Q: What is the target, and where is its binding site?

A: It is a PAAR domain-containing protein from Acinetobacter. The site spans two strand segments, F25 to I27 and V84 to G86, and nearby loop residues including S24, E28, Y56 to Q58, N82 and L83. All structures and binding outcomes here come from computer prediction, not from experiment.

Q: The target sequence is: MATPYIVIGCPTTGGGQVISGNCSFLIEGIPIACVGDKATCPKHKTVSTIISGDPYMQVIGKAAARVNDSLSCGCKLLPKQNLVVGATGPSN

The first parent sequence, an 82-residue minibinder, is: GPLAWRSLSVRREGENAAVLRATLADGETPEYRFDDLAELPSGPWNKVRVRLPRTGSVYDVRFRRDPAAPRPRLIARARERR

This is the structural model for those sequences.
Amino acid sequence: MATPYIVIGCPTTGGGQVISGNCSFLIEGIPIACVGDKATCPKHKTVSTIISGDPYMQVIGKAAARVNDSLSCGCKLLPKQNLVVGATGPSN
Amino acid sequence: GPLAWRSLSVRREGENAAVLRATLADGETPEYRFDDLAELPSGPWNKVRVRLPRTGSVYDVRFRRDPAAPRPRLIARARERR
Repeated sequence: MATPYIVIGCPTTGGGQVISGNCSFLIEGIPIACVGDKATCPKHKTVSTIISGDPYMQVIGKAAARVNDSLSCGCKLLPKQNLVVGATGPSN
Repeated sequence: GPLAWRSLSVRREGENAAVLRATLADGETPEYRFDDLAELPSGPWNKVRVRLPRTGSVYDVRFRRDPAAPRPRLIARARERR
């Protein structure tokens, strides 16, 4: 199933949101987020890091994250945009 | 310095079009337009190629229509070509 890419502002299952991204690729004017980018996590009281992404979508050497890709705190990424998607979602 | 793509932007235009805009280091913003997303073939890739001036390296960004989506959207891939 095709799966939307993550941008700054995407919510997380921990009640947070993505706060960094890669300005080299914009979707609807919003930077795409990749492995290494940060999200807030109220549930775990931390700033968490995106740790999985789409190996077929490399933005300046970093894999772009998709809905349901993982944060280091154990939370998952949730959607914000639906224009640009990956062919597959993350493996569980 | 050498001209390179600083960014690539994709945005929807109306219900059935999308515009890709690149911003170059010199401020120019060339565009590529998908005029009819619903009629875009879902099989072949539509390629946008960026060549880095210093290394000659090429980034291919590829798009095609998602045939399963009720509202037109683009499946994407991107990687550096050697």

How do they meet?

A: The binder's first strand, R6 to R12, pairs through its backbone with target S24 to E28. Its fifth strand, L74 to A78, bonds to target Y5, Y56, Q58, L83 and V85.

Q: Would a variant with binder edits R6T, V10F and R11L be predicted to engage the target better than the parent sequence?

A: No, the parent is predicted to bind better. Binder T6 lacks R6's backbone hydrogen bond to target S24. Binder F10 keeps its strand pairing and its contacts with target F25 and V84 but loses L83, while L11 still rests against target E28. The ring may fit less well than valine, though the edits cannot be separated.

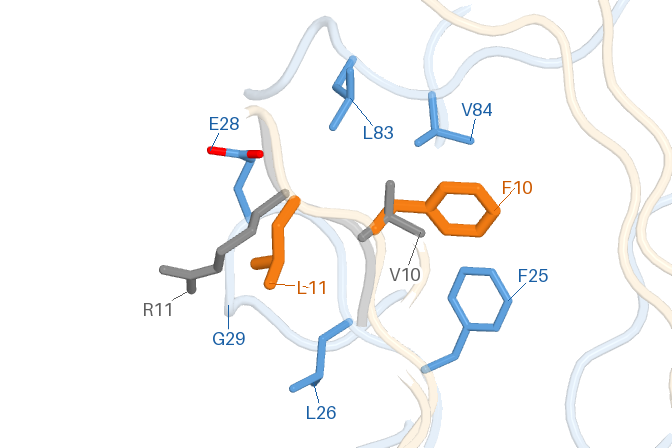
V10F and R11L near target F25, E28 and V84, with old side chains gray, new ones orange and target residues blue. The close-ups each come from a single predicted structure, whose polar contacts are dashed; the text follows the consensus of the predictions, so the two can differ.

Q: Is predicted binding impaired by R12I and R77Q?

A: Yes, severely, and no reliable complex emerges. In the parent, binder R12 bonds through its backbone to target E28 and lies against L83, while binder R77 leans on target Y56. Removing two positive charges near the acidic E28 and aromatic Y56 may contribute.

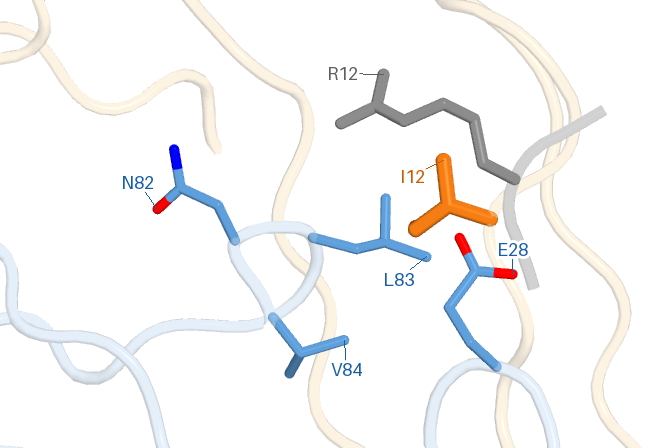
R12I laid onto the parent's pose, near target E28, N82 and L83.

Q: Is the variant with S9F, L74Y and R77H a stronger binder in the model?

A: No, it is predicted to be far weaker, with no dependable placement. In the parent, binder S9 touches target L26, L74 pairs with target L83 and V85, and R77 meets target Y56. Rings might crowd these paired strands, but that is only an inference.

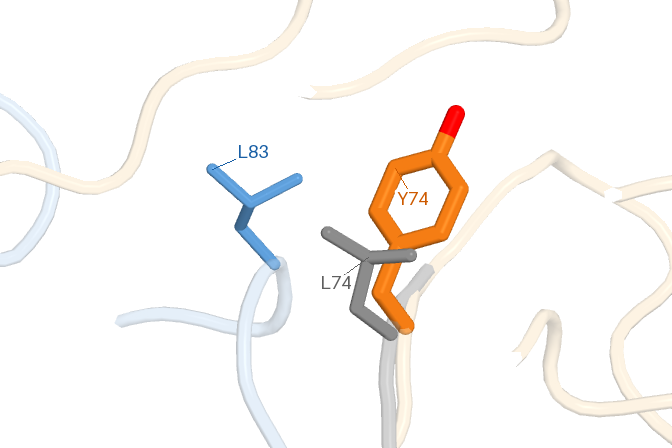
L74Y beside target L83.

Q: Do S7D, S9T and Y59R make this a weaker binder in the prediction?

A: Yes, it is predicted to be weaker. Binder S7 sits against target S24, whereas D7 only grazes it, perhaps because a charged group fits poorly there. Binder T9 retains the contact with target L26, and R59, like the tyrosine it replaces, merely brushes the target around I60.

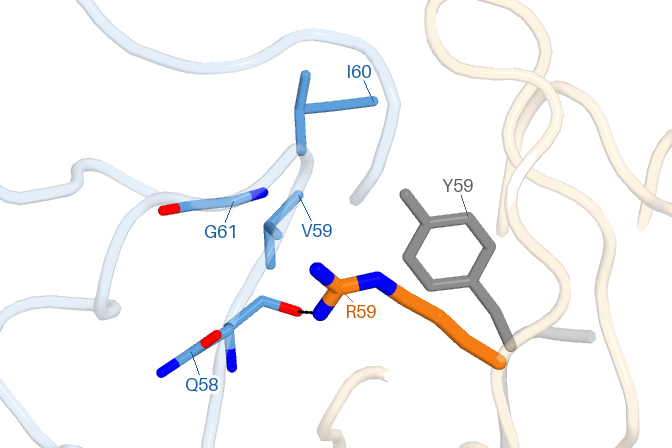
Y59R near target Q58, V59 and I60.

Q: What are S9K and R73F likely to do to binding?

A: Likely diminish it greatly, as the model finds no convincing pose. Binder R73 hydrogen-bonds to target N82 and lies along L83 and V85. Phenylalanine offers a nonpolar surface but cannot make that bond. Lysine also replaces the binder's small S9 beside target L26, so either edit could matter.

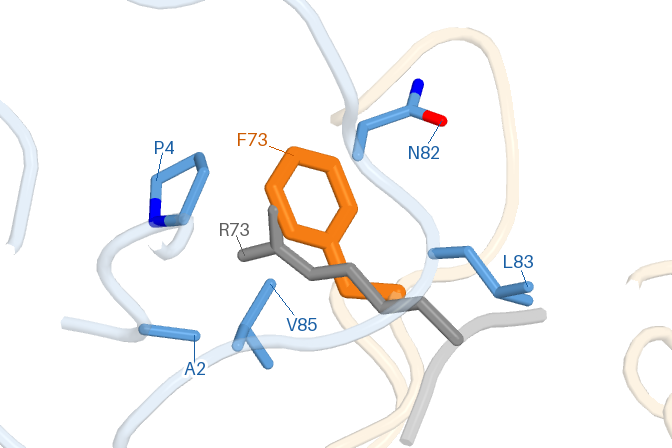
R73F near target N82, L83 and V85.

Q: Is the target expected to be bound less tightly after A22L, N46Q and K47R?

A: No, more tightly, according to the prediction, and this variant becomes the parent sequence. None of these binder positions holds a steady target contact before or after, so their contacts do not explain the gain. Leucine in the second strand might firm up the binder's fold.

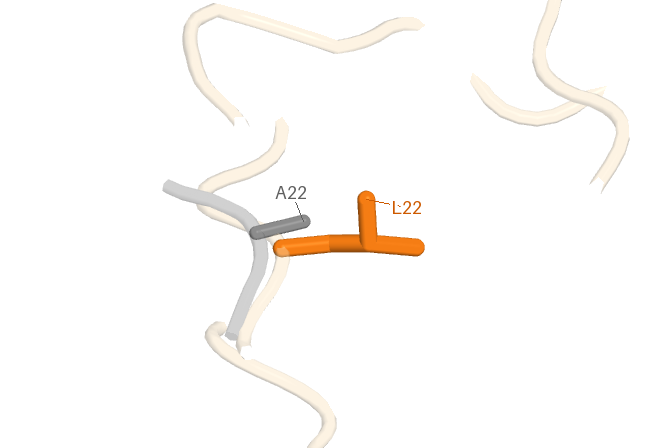
A22L, with no target residue close enough to be drawn.

Q: Would the model prefer a variant with A18R and A78E over this parent?

A: No, the parent is predicted to bind far better, and the variant has no trustworthy pose. Binder A18 has no regular target contact, but A78 pairs with the backbone of target Y56 and Q58. A longer, charged side chain may be hard to accommodate so close to that loop.

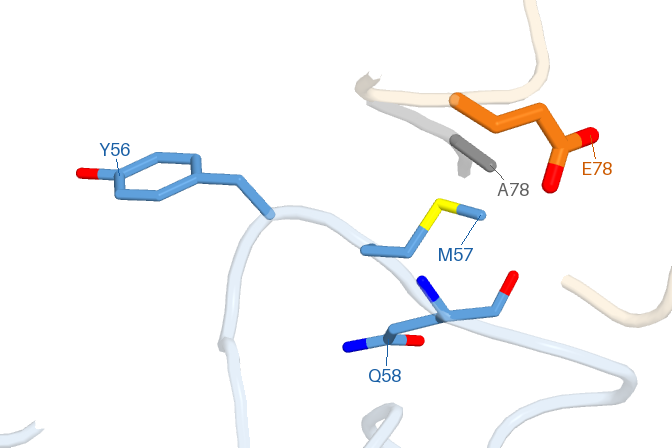
A78E near target Y56, M57 and Q58.

Q: Is modelled binding impaired by A4L and R73A?

A: Yes, heavily, in the model. Binder position 4 makes no lasting contact either way. Binder R73 now hydrogen-bonds to the backbone of target A2 as well as to N82, and packs against N82, L83 and V85; alanine keeps only V85. Binder R12 picks up a bond to target N82, but R11 loses target E28. Shortening R73 is the likelier cause.

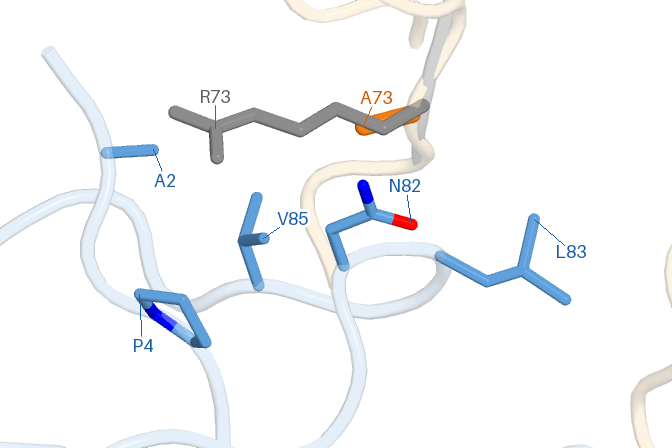
R73A near target A2, N82, L83 and V85.

Q: Is the variant with R12T and R79T predicted to be a stronger binder?

A: No, the prediction is far weaker binding. Binder T12 still hydrogen-bonds to target E28 and touches L83, and position 79 only skims the target in either form. Binder R11 loses its contact with target E28. These modest shifts hardly explain the drop, though losing positive charge may play a part.

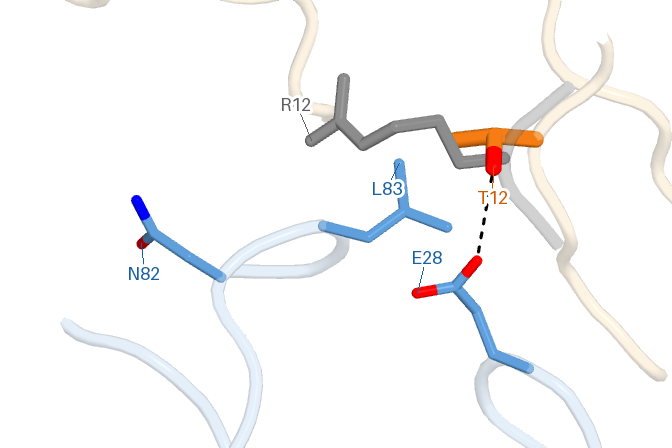
R12T near target E28, N82 and L83.

Q: Do L8F, R73M and L74M weaken the modelled binding?

A: Yes, predicted binding is much weaker, and the placement is uncertain. In the parent, binder L8 rests on target F25 and pairs with S24 and L26, while binder L74 pairs with target L83 and V85, so both strands are altered. Methionine also lacks the polar tip with which binder R73 bonds to target A2 and N82.

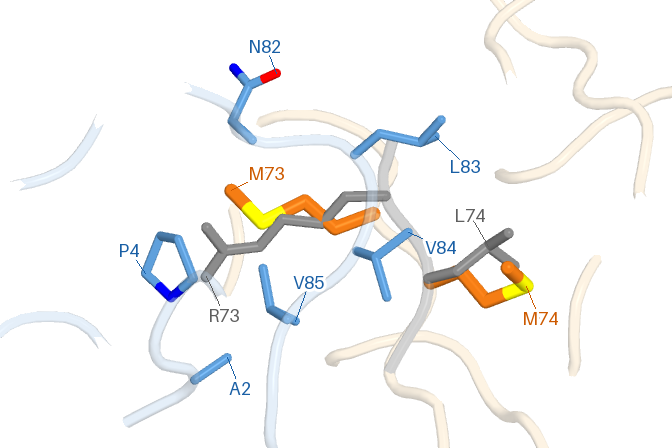
R73M and L74M near target N82, L83 and V85.

Q: What are V48L and Y59P likely to do to binding?

A: Likely enhance it, so both edits join the parent sequence. Binder Y59 had been bonding to the backbone of target Q58 and touching Q58 and V59; proline gives that up, and binder position 48 has no steady contact either way. Binder R12 gains a bond to the backbone of target N82, while R77 eases off target Y56. A stiffer loop or better internal packing might seat the binder more favorably.

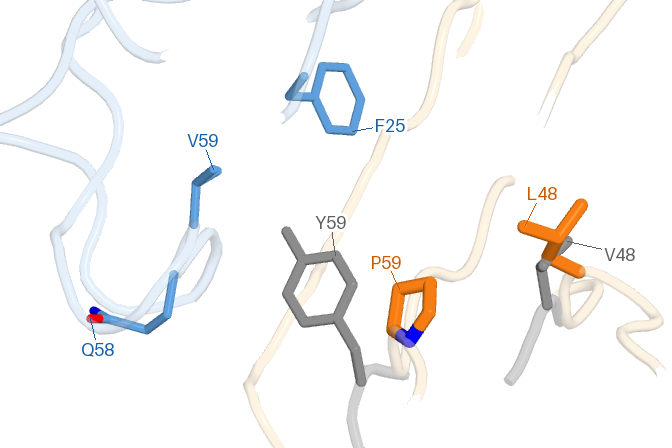
Y59P and V48L with target F25, Q58 and V59.

Q: Will the target be bound less tightly in the model after A76K, R77F and A78W?

A: Yes, far less tightly, by prediction. Binder K76 keeps its backbone bonds and adds contacts with target F25 and V84, and binder F77 settles against target Y56. However, binder W78 loses the backbone pairing with target Y56 and Q58, and binder V10 loses target F25. The added bulk seems to buy side-chain contact at the cost of strand pairing.

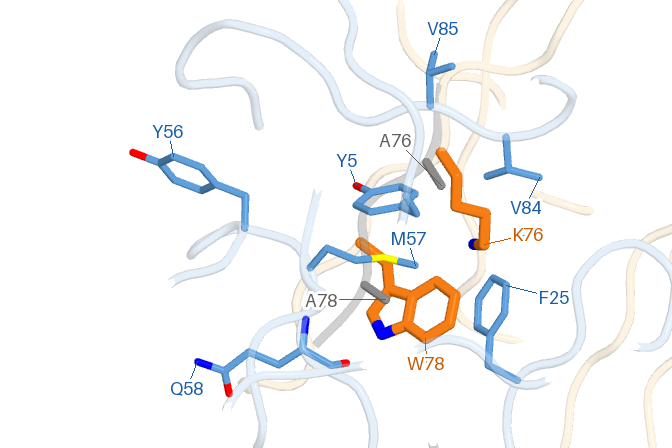
A76K and A78W near target F25, Y56, M57 and Q58.

Q: Would the prediction favor a variant with S42A and A68D over the parent?

A: No, neither is predicted to bind appreciably better, and the parent stays. Both positions lie in binder loops without persistent target contacts before or after, which fits the neutral result.

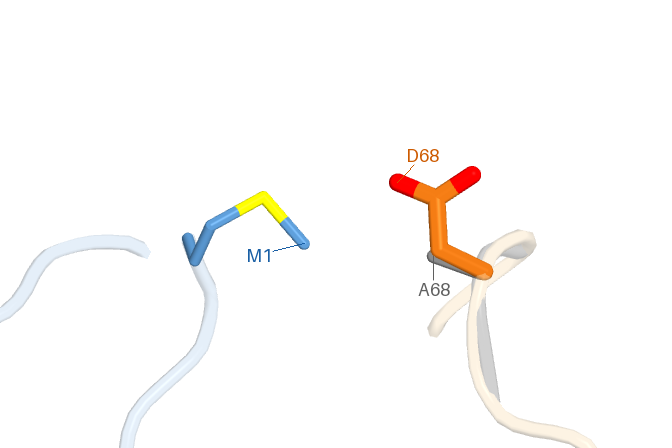
A68D with target M1.

Q: Is computed binding impaired by R6H, R12K and R77F?

A: Yes, greatly, as computed. Binder H6 preserves the backbone bond to target S24, and F77 gains contact with target Y56. Binder K12 retains its contacts with target E28 and L83 but lacks arginine's bond to the N82 backbone. Charge alone may be insufficient here, although the other edits could share the blame.

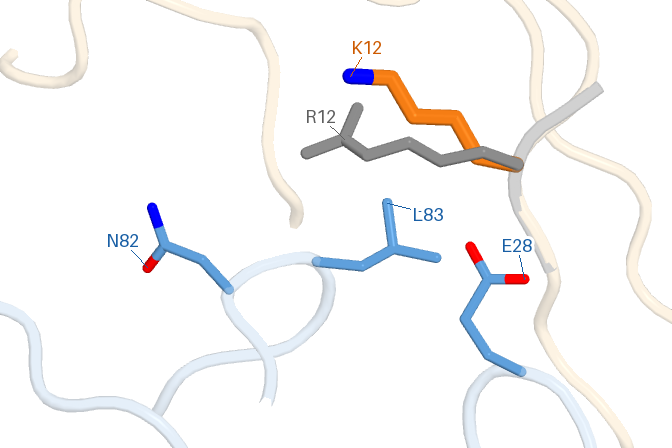
R12K near target E28, N82 and L83.

Q: Is the variant with R73Y and I75V expected to be a stronger binder?

A: No, it is expected to be much weaker. Binder Y73 packs against target A2, L83 and V85 but makes no bond to N82, and binder R12 loses its bond to that residue too. Binder V75 keeps target V85 and A87 but no longer reaches A2. New binder contacts with target Y56 and I60 apparently do not compensate.

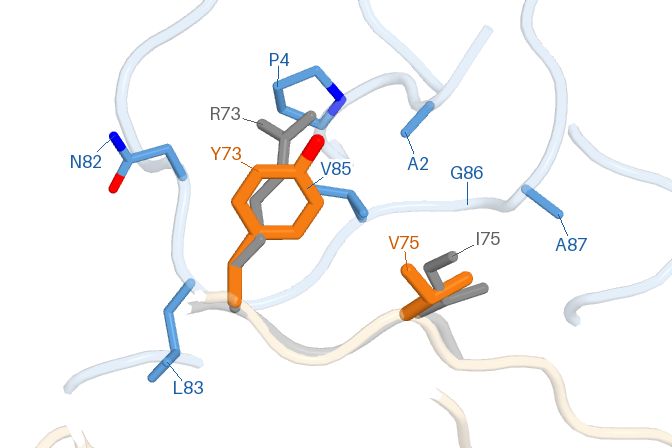
R73Y and I75V near target A2, N82, V85 and A87.

Q: Do L8E, R12E and R73Y make this a weaker binder in the prediction?

A: Yes, far weaker, with no credible predicted complex. Judging from the parent, binder E8 would put a charge against the nonpolar target F25, and binder E12 would bring a negative charge near target E28. Both arginines that bond to target N82 are also gone.

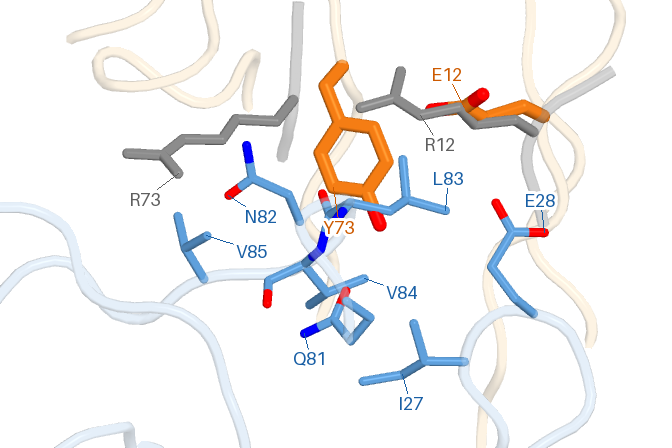
R73Y and R12E laid onto the parent's pose, near target E28, N82 and L83.

Q: What are R6V and S9G likely to do to binding?

A: Likely diminish it sharply, and the model cannot place the binder with confidence. In the parent, binder R6 bonds through its backbone to target S24, and S9 touches target L26. Glycine removes that side chain and adds flexibility, which might loosen the first strand, though its effect is not isolated.

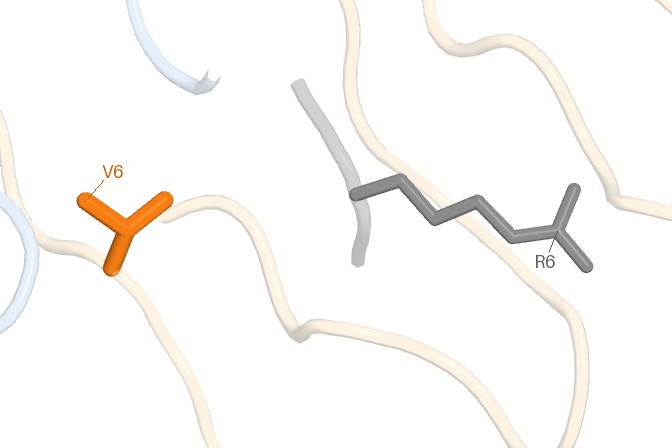
R6V laid onto the parent's pose, with no target residue close enough to be drawn.

Q: Is the target predicted to be bound less tightly after R71D and R73T?

A: Yes, the predicted loss is large. Binder D71 only brushes target N82, and T73 has just faint contact with target N82, L83 and V85, where arginine packed closely and made a hydrogen bond. Binder R12 trades its bond to the target N82 backbone for another to the same residue. Threonine is probably too short to stand in.

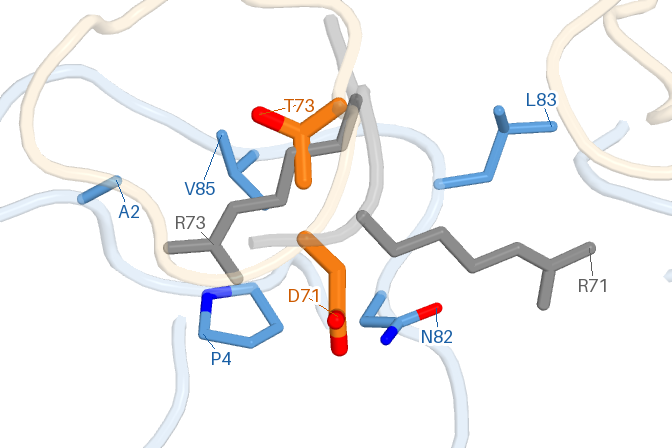
R73T and R71D near target N82, L83 and V85.

Q: Which design comes out best overall?

A: The one carrying A22L, N46Q, K47R, V48L and Y59P. It has a confidently modelled interface and is predicted to bind far better than the start. Its sequence is: GPLAWRSLSVRREGENAAVLRLTLADGETPEYRFDDLAELPSGPWQRLRVRLPRTGSVPDVRFRRDPAAPRPRLIARARERR

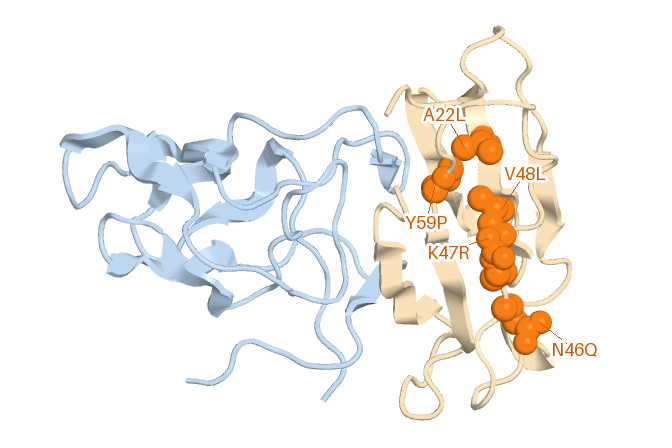
The final complex, with the target pale blue, the binder pale orange and side chains that differ from the start as orange spheres.

Q: What does this target want from a binder?

A: The predictions favor two well-paired strands: binder residues 6 to 12 along target S24 to E28, and 74 to 78 against target Y5, Y56, Q58, L83 and V85. Moderate nonpolar side chains suit binder L8 and V10 on target F25, and I75 on target V85 and A87. Small ones suit binder S7 and S9, beside target S24 and L26, and A76 and A78, beside target M57.

They also favor arginine at binder positions 12 and 73, where a long side chain can lie against target L83 and hydrogen-bond to N82. Every variant replacing either fares far worse in the model, although each carries other edits too.

The predictions argue against crowding the paired strands with rings or acidic groups, or putting glycine within them. The predicted gains come from edits whose new side chains make no steady target contact, so the favored approach is to preserve the binding strands and refine the fold around them.